The target is a DNA gyrase inhibitor from Terribacillus.

Target sequence: MKTKVKIENIPTYRIAYFRRVGPYGAANYQTMQTLKEWAAAERLLDDTSIILGISQDNVETTEPQKCRYDAALVINEDFQQDDEVFIGELRGGKYVCFTVQHTAEAMTQAWTDIFHELSNNGFELDNRPTFERFTAKLLKEHYCEICIPIK

Starting minibinder: MKKLKLLSEEELVELLKNGDKEEIKEYLKEMMKGTAFSQQMLDFVVDNVNKIDDDLAKAIAKFVISYYKKNKQ

Backbone model:
């Protein structure tokens, strides 16, 4: 078993982010790398850092060519404006979070487990973005959390 | 597929395992209309149709049926 699950009330995050517009998929990796390289160059990464991969759009309202993916660093109020990034928020609330190994093989099994948990537990999805969350420890261990908003 | 009817679990499992990508995509988009079914979830299902075993197909089918019924009420 590779997937751990928990329910968490996640605070609203203030974020600095890079945005890609287009079909979700492998191209999002480059956007995430851009964020990581920027954050490293600005000396913004430490043991408390949180990086997010945010799928902003849903199937009901958005054609794949218009989907927005945000690669984001969680920032505090001391963050100085930088013209390379956008500033925004990811709304907090209740999420079901799945800790998964961040590999192509593990992601297929992770989504299998996610669909099982959603169907078995009757979670009611909320209309907020699904996102990947990487703490410093998770990054070092090649894990991420898939956070799905619930009511 | 314009006035789509909710498939049974068995019928939906068959669609997920043996349907083509566009058929599956259009069905799920219509049946999950009005829910928070993310594009990431849809893309996972569509991109992995050739890898969907019975267990995953059943999990997806139960999820879709449960959420469709809840949102139609």
């Amino acid at each position: 078993m590779k997937t751990k699950v928990k329910i968490e009330n996640i605070p609203t995050y203030r974020i600095a982010y890079f945005r890609r517009v287009g079909p979700y998929g492998a191209a999002n990796y480059q956007t995430m790398q851009t964020l990581k390289e920027w954050a490293a160059a600005e000396r913004l990464l430490d043991d408390t850092s949180i990086i997010l991969g945010i799928s902003q759009d849903n199937v009901e309202t958005t054609e794949p060519q218009k989907c927005r993916y945000d690669a984001a660093l969680v920032i505090n109020e001391d963050f100085q404006q930088d013209d390379e990034v956008f500033i925004g928020e990811l709304r907090g609330g209740k999420y079901v979070c799945f800790t998964v190994q961040h590999t192509a093989e593990a992601m297929t099994q992770a989504w299998t487990d996610i669909f099982h948990e959603l169907s078995n537990n009757g979670f009611e999805l909320d209309n907020r973005p699904t996102f990947e969350r990487f703490t410093a420890k998770l990054l070092k261990e090649h894990y991420c959390e898939i956070c799905i908003p619930i009511k | 597929m314009k006035k789509l009817k909710l498939l049974s679990e068995e019928e939906l499992v068959e669609l997920l395992k043996n349907g083509d990508k566009e058929e599956i995509k259009e069905y799920l988009k219509e049946m999950m209309k009005g829910t928070a079914f993310s594009q990431q979830m849809l893309d996972f299902v569509v991109d992995n149709v050739n890898k969907i075993d019975d267990d995953l197909a059943k999990a997806i089918a139960k999820f879709v049926i449960s959420y469709y019924k809840k949102n139609k009420q």

Nothing here was measured in an assay: all structures and all effects on binding are a model's predictions.

The first candidate, F63Y, is predicted to bind more weakly than the starting design, which remains the baseline. In the binder's helix 4, F63 rests against the target's hydrophobic F115, L118 and L125. With tyrosine, the model cannot place the binder reliably. The added hydroxyl may be hard to accommodate among nonpolar side chains that offer it no hydrogen bond.

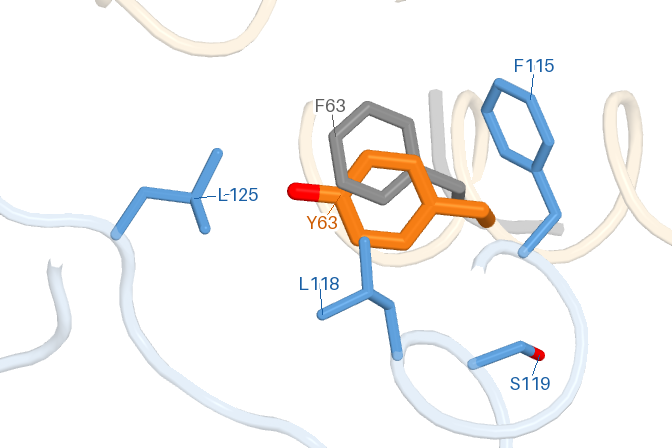
F63Y near the target's F115, L118 and L125, with the old side chain in gray, the new one in orange and target residues in blue. Dashes in these pictures mark polar contacts in a single prediction; a bond that most other predictions lack is treated as absent in the text.

A36R scores below the baseline and is set aside. A36 lies in the binder loop leading into helix 3, touching the target's L125 and D126. Arginine might seem a natural partner for that aspartate, but no dependable binding arrangement emerges. A long, charged side chain may need more room than this spot allows.

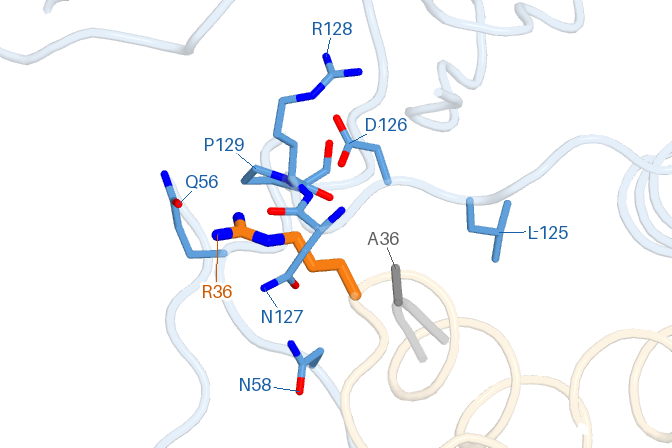
A36R, laid onto the earlier design's pose, near the target's L125, D126 and N127.

With Y67N, predicted binding is greatly improved, and this candidate becomes the baseline. Y67, in helix 4, leans on the target's L125, whereas asparagine hydrogen-bonds to the backbone of the target's F123 and L125. A short amide is well suited to the exposed peptide groups of a loop, which probably explains the gain. Other contacts also rearrange: the binder's T35 picks up the target's L125 as M41 loses it, and the binder's G34 gives up a hydrogen bond to the target's E60.

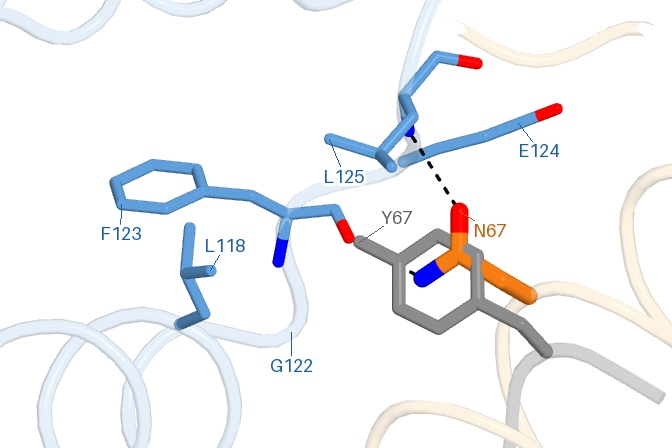
Y67N beside the target's F123, E124 and L125.

A36G is predicted to be beneficial and is carried forward alongside Y67N. In the baseline, the binder's A36 makes backbone hydrogen bonds with the target's D126 and T130 and touches P149. Glycine only grazes the target, but its neighbors engage: the binder's F37 pairs its backbone with the target's V59, Q40 hydrogen-bonds to the target's S55, and M41 regains the target's L125. Glycine's flexibility may let the loop settle in a way that serves these residues better.

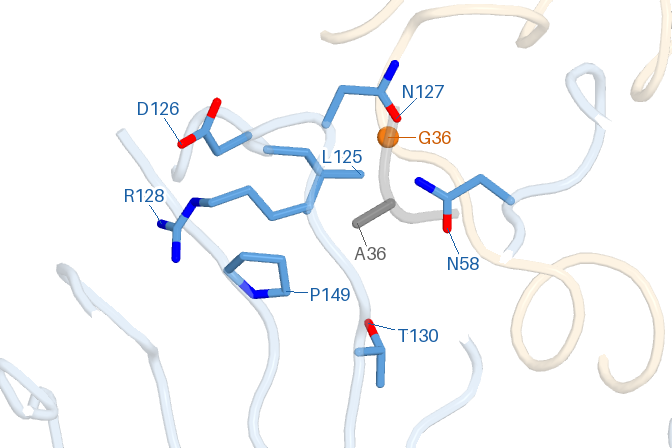
A36G near the target's N58, L125, D126 and N127.

F37L is expected to be a weaker binder, so phenylalanine stays. From the binder's loop, F37 reaches the target's F115 while its backbone bonds with the target's V59. Leucine keeps neither interaction and merely brushes the target's V59, E60 and L125. Although still hydrophobic, it probably lacks the length and flat surface needed to span this gap.

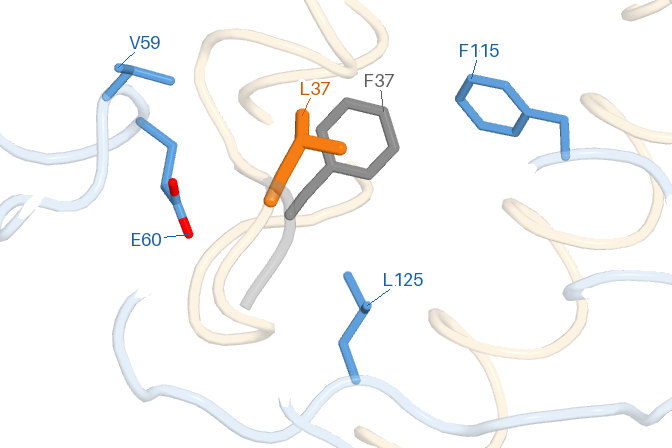
F37L among the target's V59, E60, F115 and L125.

Predicted binding is reduced by L56E, which is not kept. L56, in the binder's helix 4, lies against T112 and H116 on a target helix, and glutamate retains only T112. The binder's K29 and Q39 gain hydrogen bonds elsewhere, without making up the difference. A carboxylate is costly to shield from water and is likely a poor replacement for leucine's nonpolar surface here.

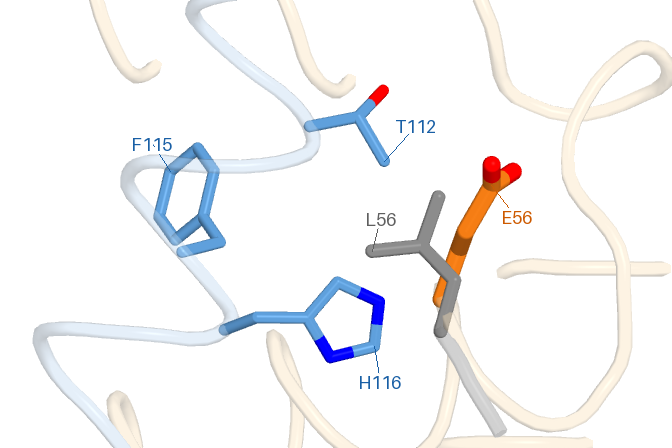
L56E beside the target's T112, F115 and H116.

The candidate I60W scores far below the baseline and is dropped. Isoleucine and tryptophan both contact the target's F115 from helix 4, so the contacts alone do not explain the decline. The large indole finds no additional partner, and it may crowd a space that isoleucine already fills well.

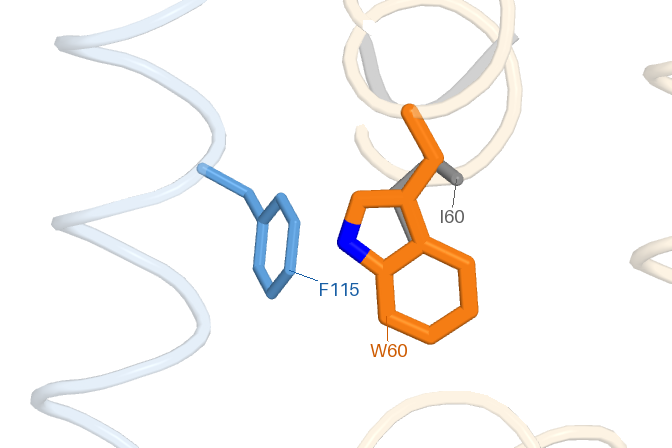
I60W next to the target's F115.

G36W is predicted to be strongly deleterious, and the baseline keeps its glycine. Where glycine hardly meets the target, tryptophan spreads across the target's Q56, D57, N58, N127, R128 and P129 and forms a backbone hydrogen bond with D126. Meanwhile, the binder's Q40 loses its bond to the target's S55. Taken with the arginine and alanine results, this suggests that bulk at position 36 hinders the surrounding residues, however much surface it touches itself.

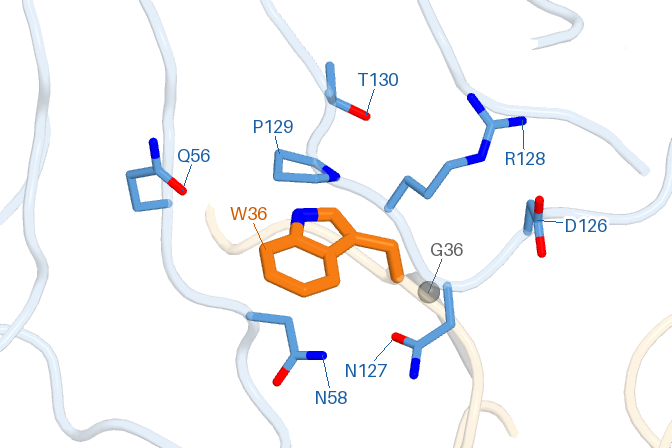
G36W near the target's Q56, N58, D126, N127, R128 and P129.

A59F is predicted to bind much more weakly and is also discarded. A59 sits in the binder's helix 4, against the target's H116. Phenylalanine keeps that contact and adds the target's S119, including a hydrogen bond from its own backbone, so no lost contact accounts for the result. One possibility is that the two helices approach too closely to house a ring comfortably.

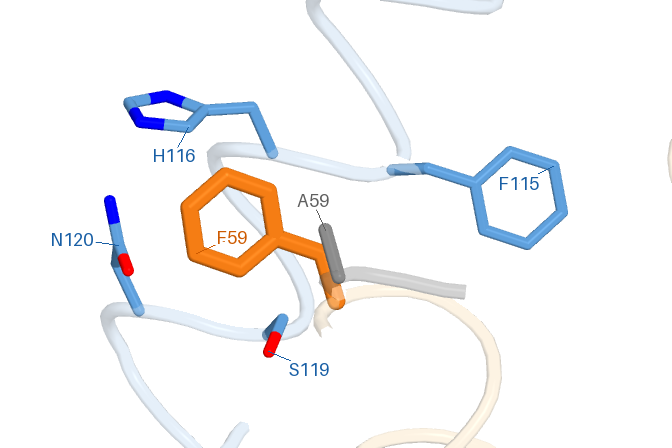
A59F facing the target's F115, H116 and S119.

For F44I, predicted binding is sharply reduced, leaving the baseline as it is. F44 projects from the binder's helix 3 onto the target's W111, T112 and F115, while isoleucine reaches only W111. The binder's F37 also loses touch with the target's F115. A shorter, branched side chain seems unable to cover this aromatic patch as a phenyl ring does.

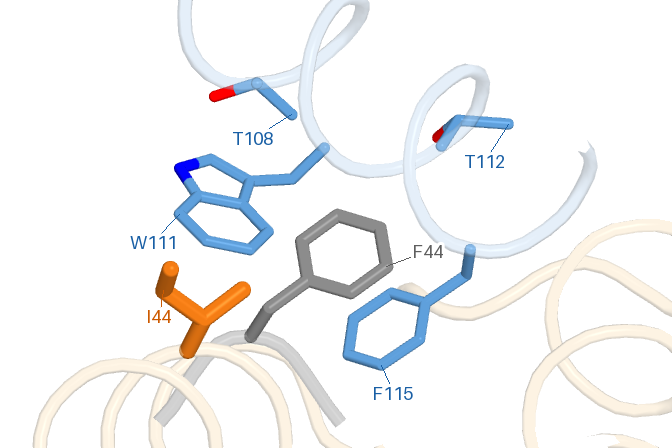
F44I against the target's W111, T112 and F115.

M41A is expected to be a far weaker binder and is not adopted. M41, also in helix 3, extends into a hydrophobic pocket formed by the target's W111, F115, L125 and I148. Alanine still touches the aromatic residues but falls short of L125 and I148, probably leaving the pocket underfilled.

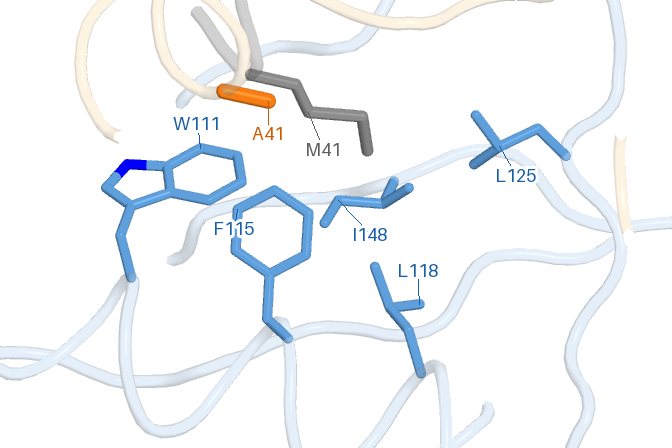
M41A among the target's W111, F115, L125 and I148.

S66F scores above the baseline and joins Y67N and A36G in the new one. S66, in helix 4, has no lasting contact with the target, whereas phenylalanine lies along the target's loop at G122, F123 and E124. The binder's N67 now also rests against the target's L125, although K70 loses a hydrogen bond to the backbone of the target's G122. The ring probably helps by covering available surface at the edge of the interface, where there is room for it.

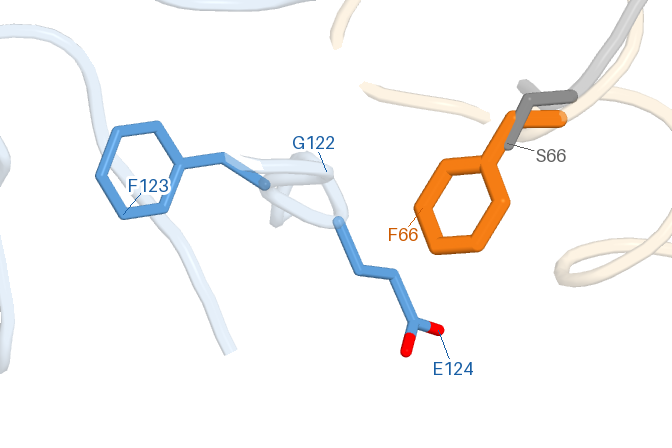
S66F along the target's G122, F123 and E124.

With M41Y, predicted binding is greatly reduced, so methionine is retained. Tyrosine hydrogen-bonds to the target's S55 and touches W111 and T130, but gives up methionine's contacts with F115, L125 and I148. The binder shifts on the target, and the backbone hydrogen bonds from its G34 and F37 to the target's E60 and V59 disappear. A rigid ring with a polar tip apparently cannot follow the pocket's shape as flexible methionine can.

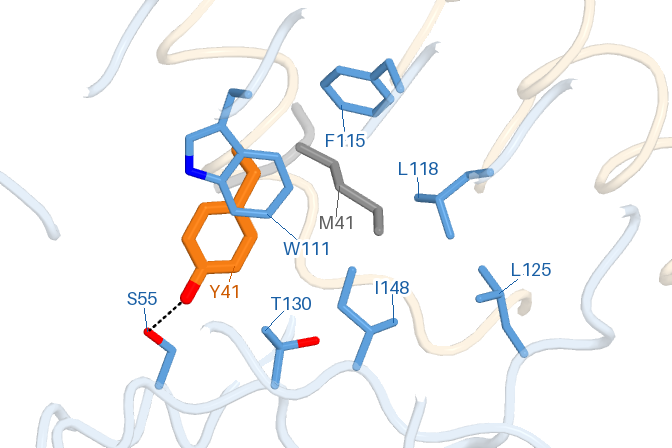
M41Y near the target's S55, W111, F115, L125, T130 and I148.

The substitution F37V is predicted to be highly deleterious and is left out. In this baseline, the binder's F37 touches the target's V59, F115 and L125. Valine preserves the backbone bond with V59 and the contacts with V59 and L125, but does not reach F115. The binder's F44, L56 and A59 also lose contacts along the target's helix. Since leucine misses the target's F115 too, the ring's reach to that residue appears to matter.

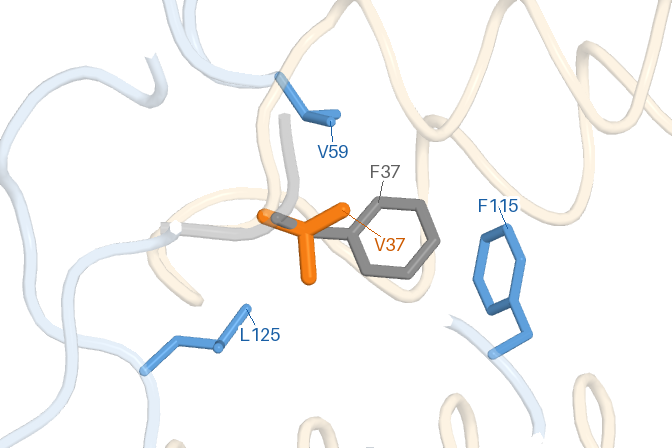
F37V among the target's V59, F115 and L125.

M41E scores well below the baseline and goes no further. Methionine's contacts with the target's W111, F115, L125 and I148 give way to a complex too uncertain to interpret. Glutamate is similar in length, but would bring a charge into a nonpolar pocket. Together with alanine and tyrosine, it suggests that position 41 needs the right size, shape and hydrophobicity at once.

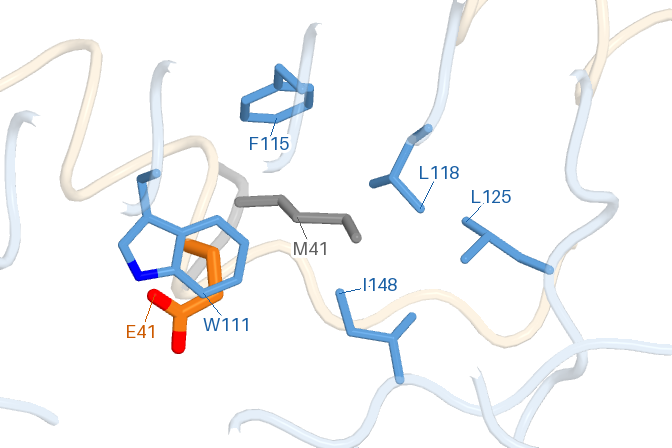
M41E, laid onto the earlier design's pose, among the target's W111, F115, L125 and I148.

S38N leaves predicted binding essentially unchanged, and the baseline stands. S38, in the loop just before the binder's helix 3, only skims the target. Asparagine hydrogen-bonds to the target's N58 and to the backbone of S55 and D57, and touches T130. However, the binder's F44 and L56 lose the target's T112 and H116, respectively. These losses, or the cost of stripping water from the amide, may cancel the new bonds.

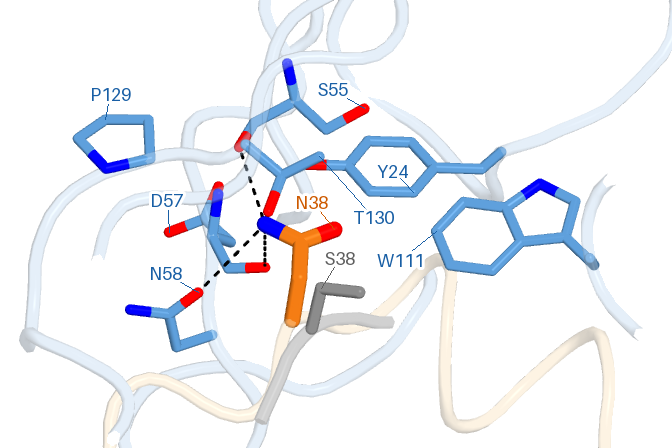
S38N near the target's S55, D57, N58 and T130.

S38A is predicted to be neutral and is not carried forward. Like serine, alanine makes only glancing contact with the target's N58, V59 and T130. Elsewhere, the binder's F63 gains the target's S119 while M41 loses the target's L125. The serine hydroxyl seems to contribute little, and none of the side chains tried here has a clear advantage.

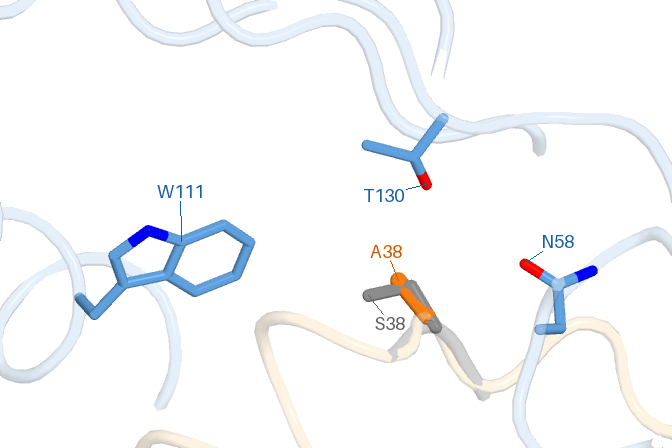
S38A near the target's N58, W111 and T130.

F44L is predicted to bind far more weakly, so F44 remains. Leucine holds on to the target's W111 and F115 but misses T112, and the binder's M41 and L56 lose the target's L125 and H116, respectively. As with isoleucine, hydrophobicity alone appears insufficient: the broad aromatic face may both cover this patch and help seat the nearby residues.

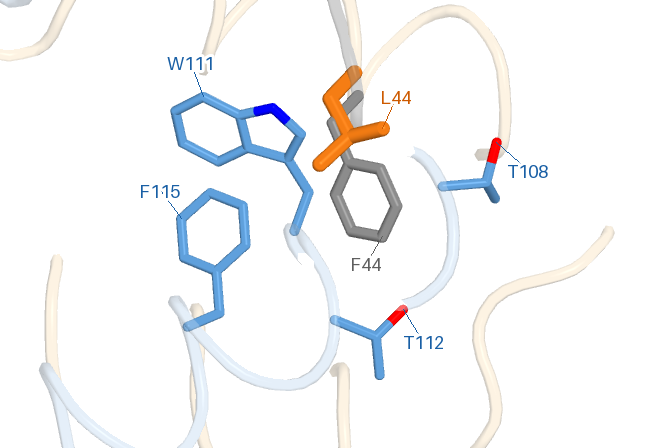
F44L against the target's W111, T112 and F115.

The best design overall is A36G+S66F+Y67N. It has a confidently modelled interface and is expected to be a much stronger binder than the starting design.

Final sequence: MKKLKLLSEEELVELLKNGDKEEIKEYLKEMMKGTGFSQQMLDFVVDNVNKIDDDLAKAIAKFVIFNYKKNKQ

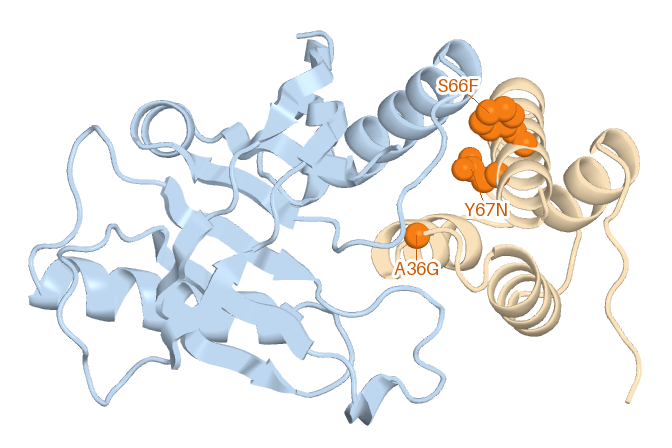
The whole final complex, with the target in pale blue, the binder in pale orange and the side chains that differ from the start as orange spheres.

The predictions favor a binder that fits closely around the target's F115 and its hydrophobic neighbors W111, L118, L125 and I148. On the binder, that means phenylalanine at 37, 44 and 63, a long, flexible methionine at 41, and aliphatic side chains at 56 and 60. Alanine is preferred to a ring at 59, facing the target's H116. Along the target's loop from G122 to L125, the model favors an aromatic ring at binder position 66 and a short amide at 67 that can bond to the backbone. Glycine does best among the residues tried at 36, accompanied by hydrogen bonds from the binder's F37 and Q40 to the target's V59 and S55, while position 38 accepts serine, alanine or asparagine.

The changes to avoid, according to these predictions, are smaller side chains at binder positions 37, 41 and 44, a charge or hydroxyl at 41, a charge at 56, a hydroxyl at 63, and added bulk at 36, 59 or 60. Extra contacts do not by themselves improve predicted binding, and they seem to pay only when the hydrophobic center stays well seated.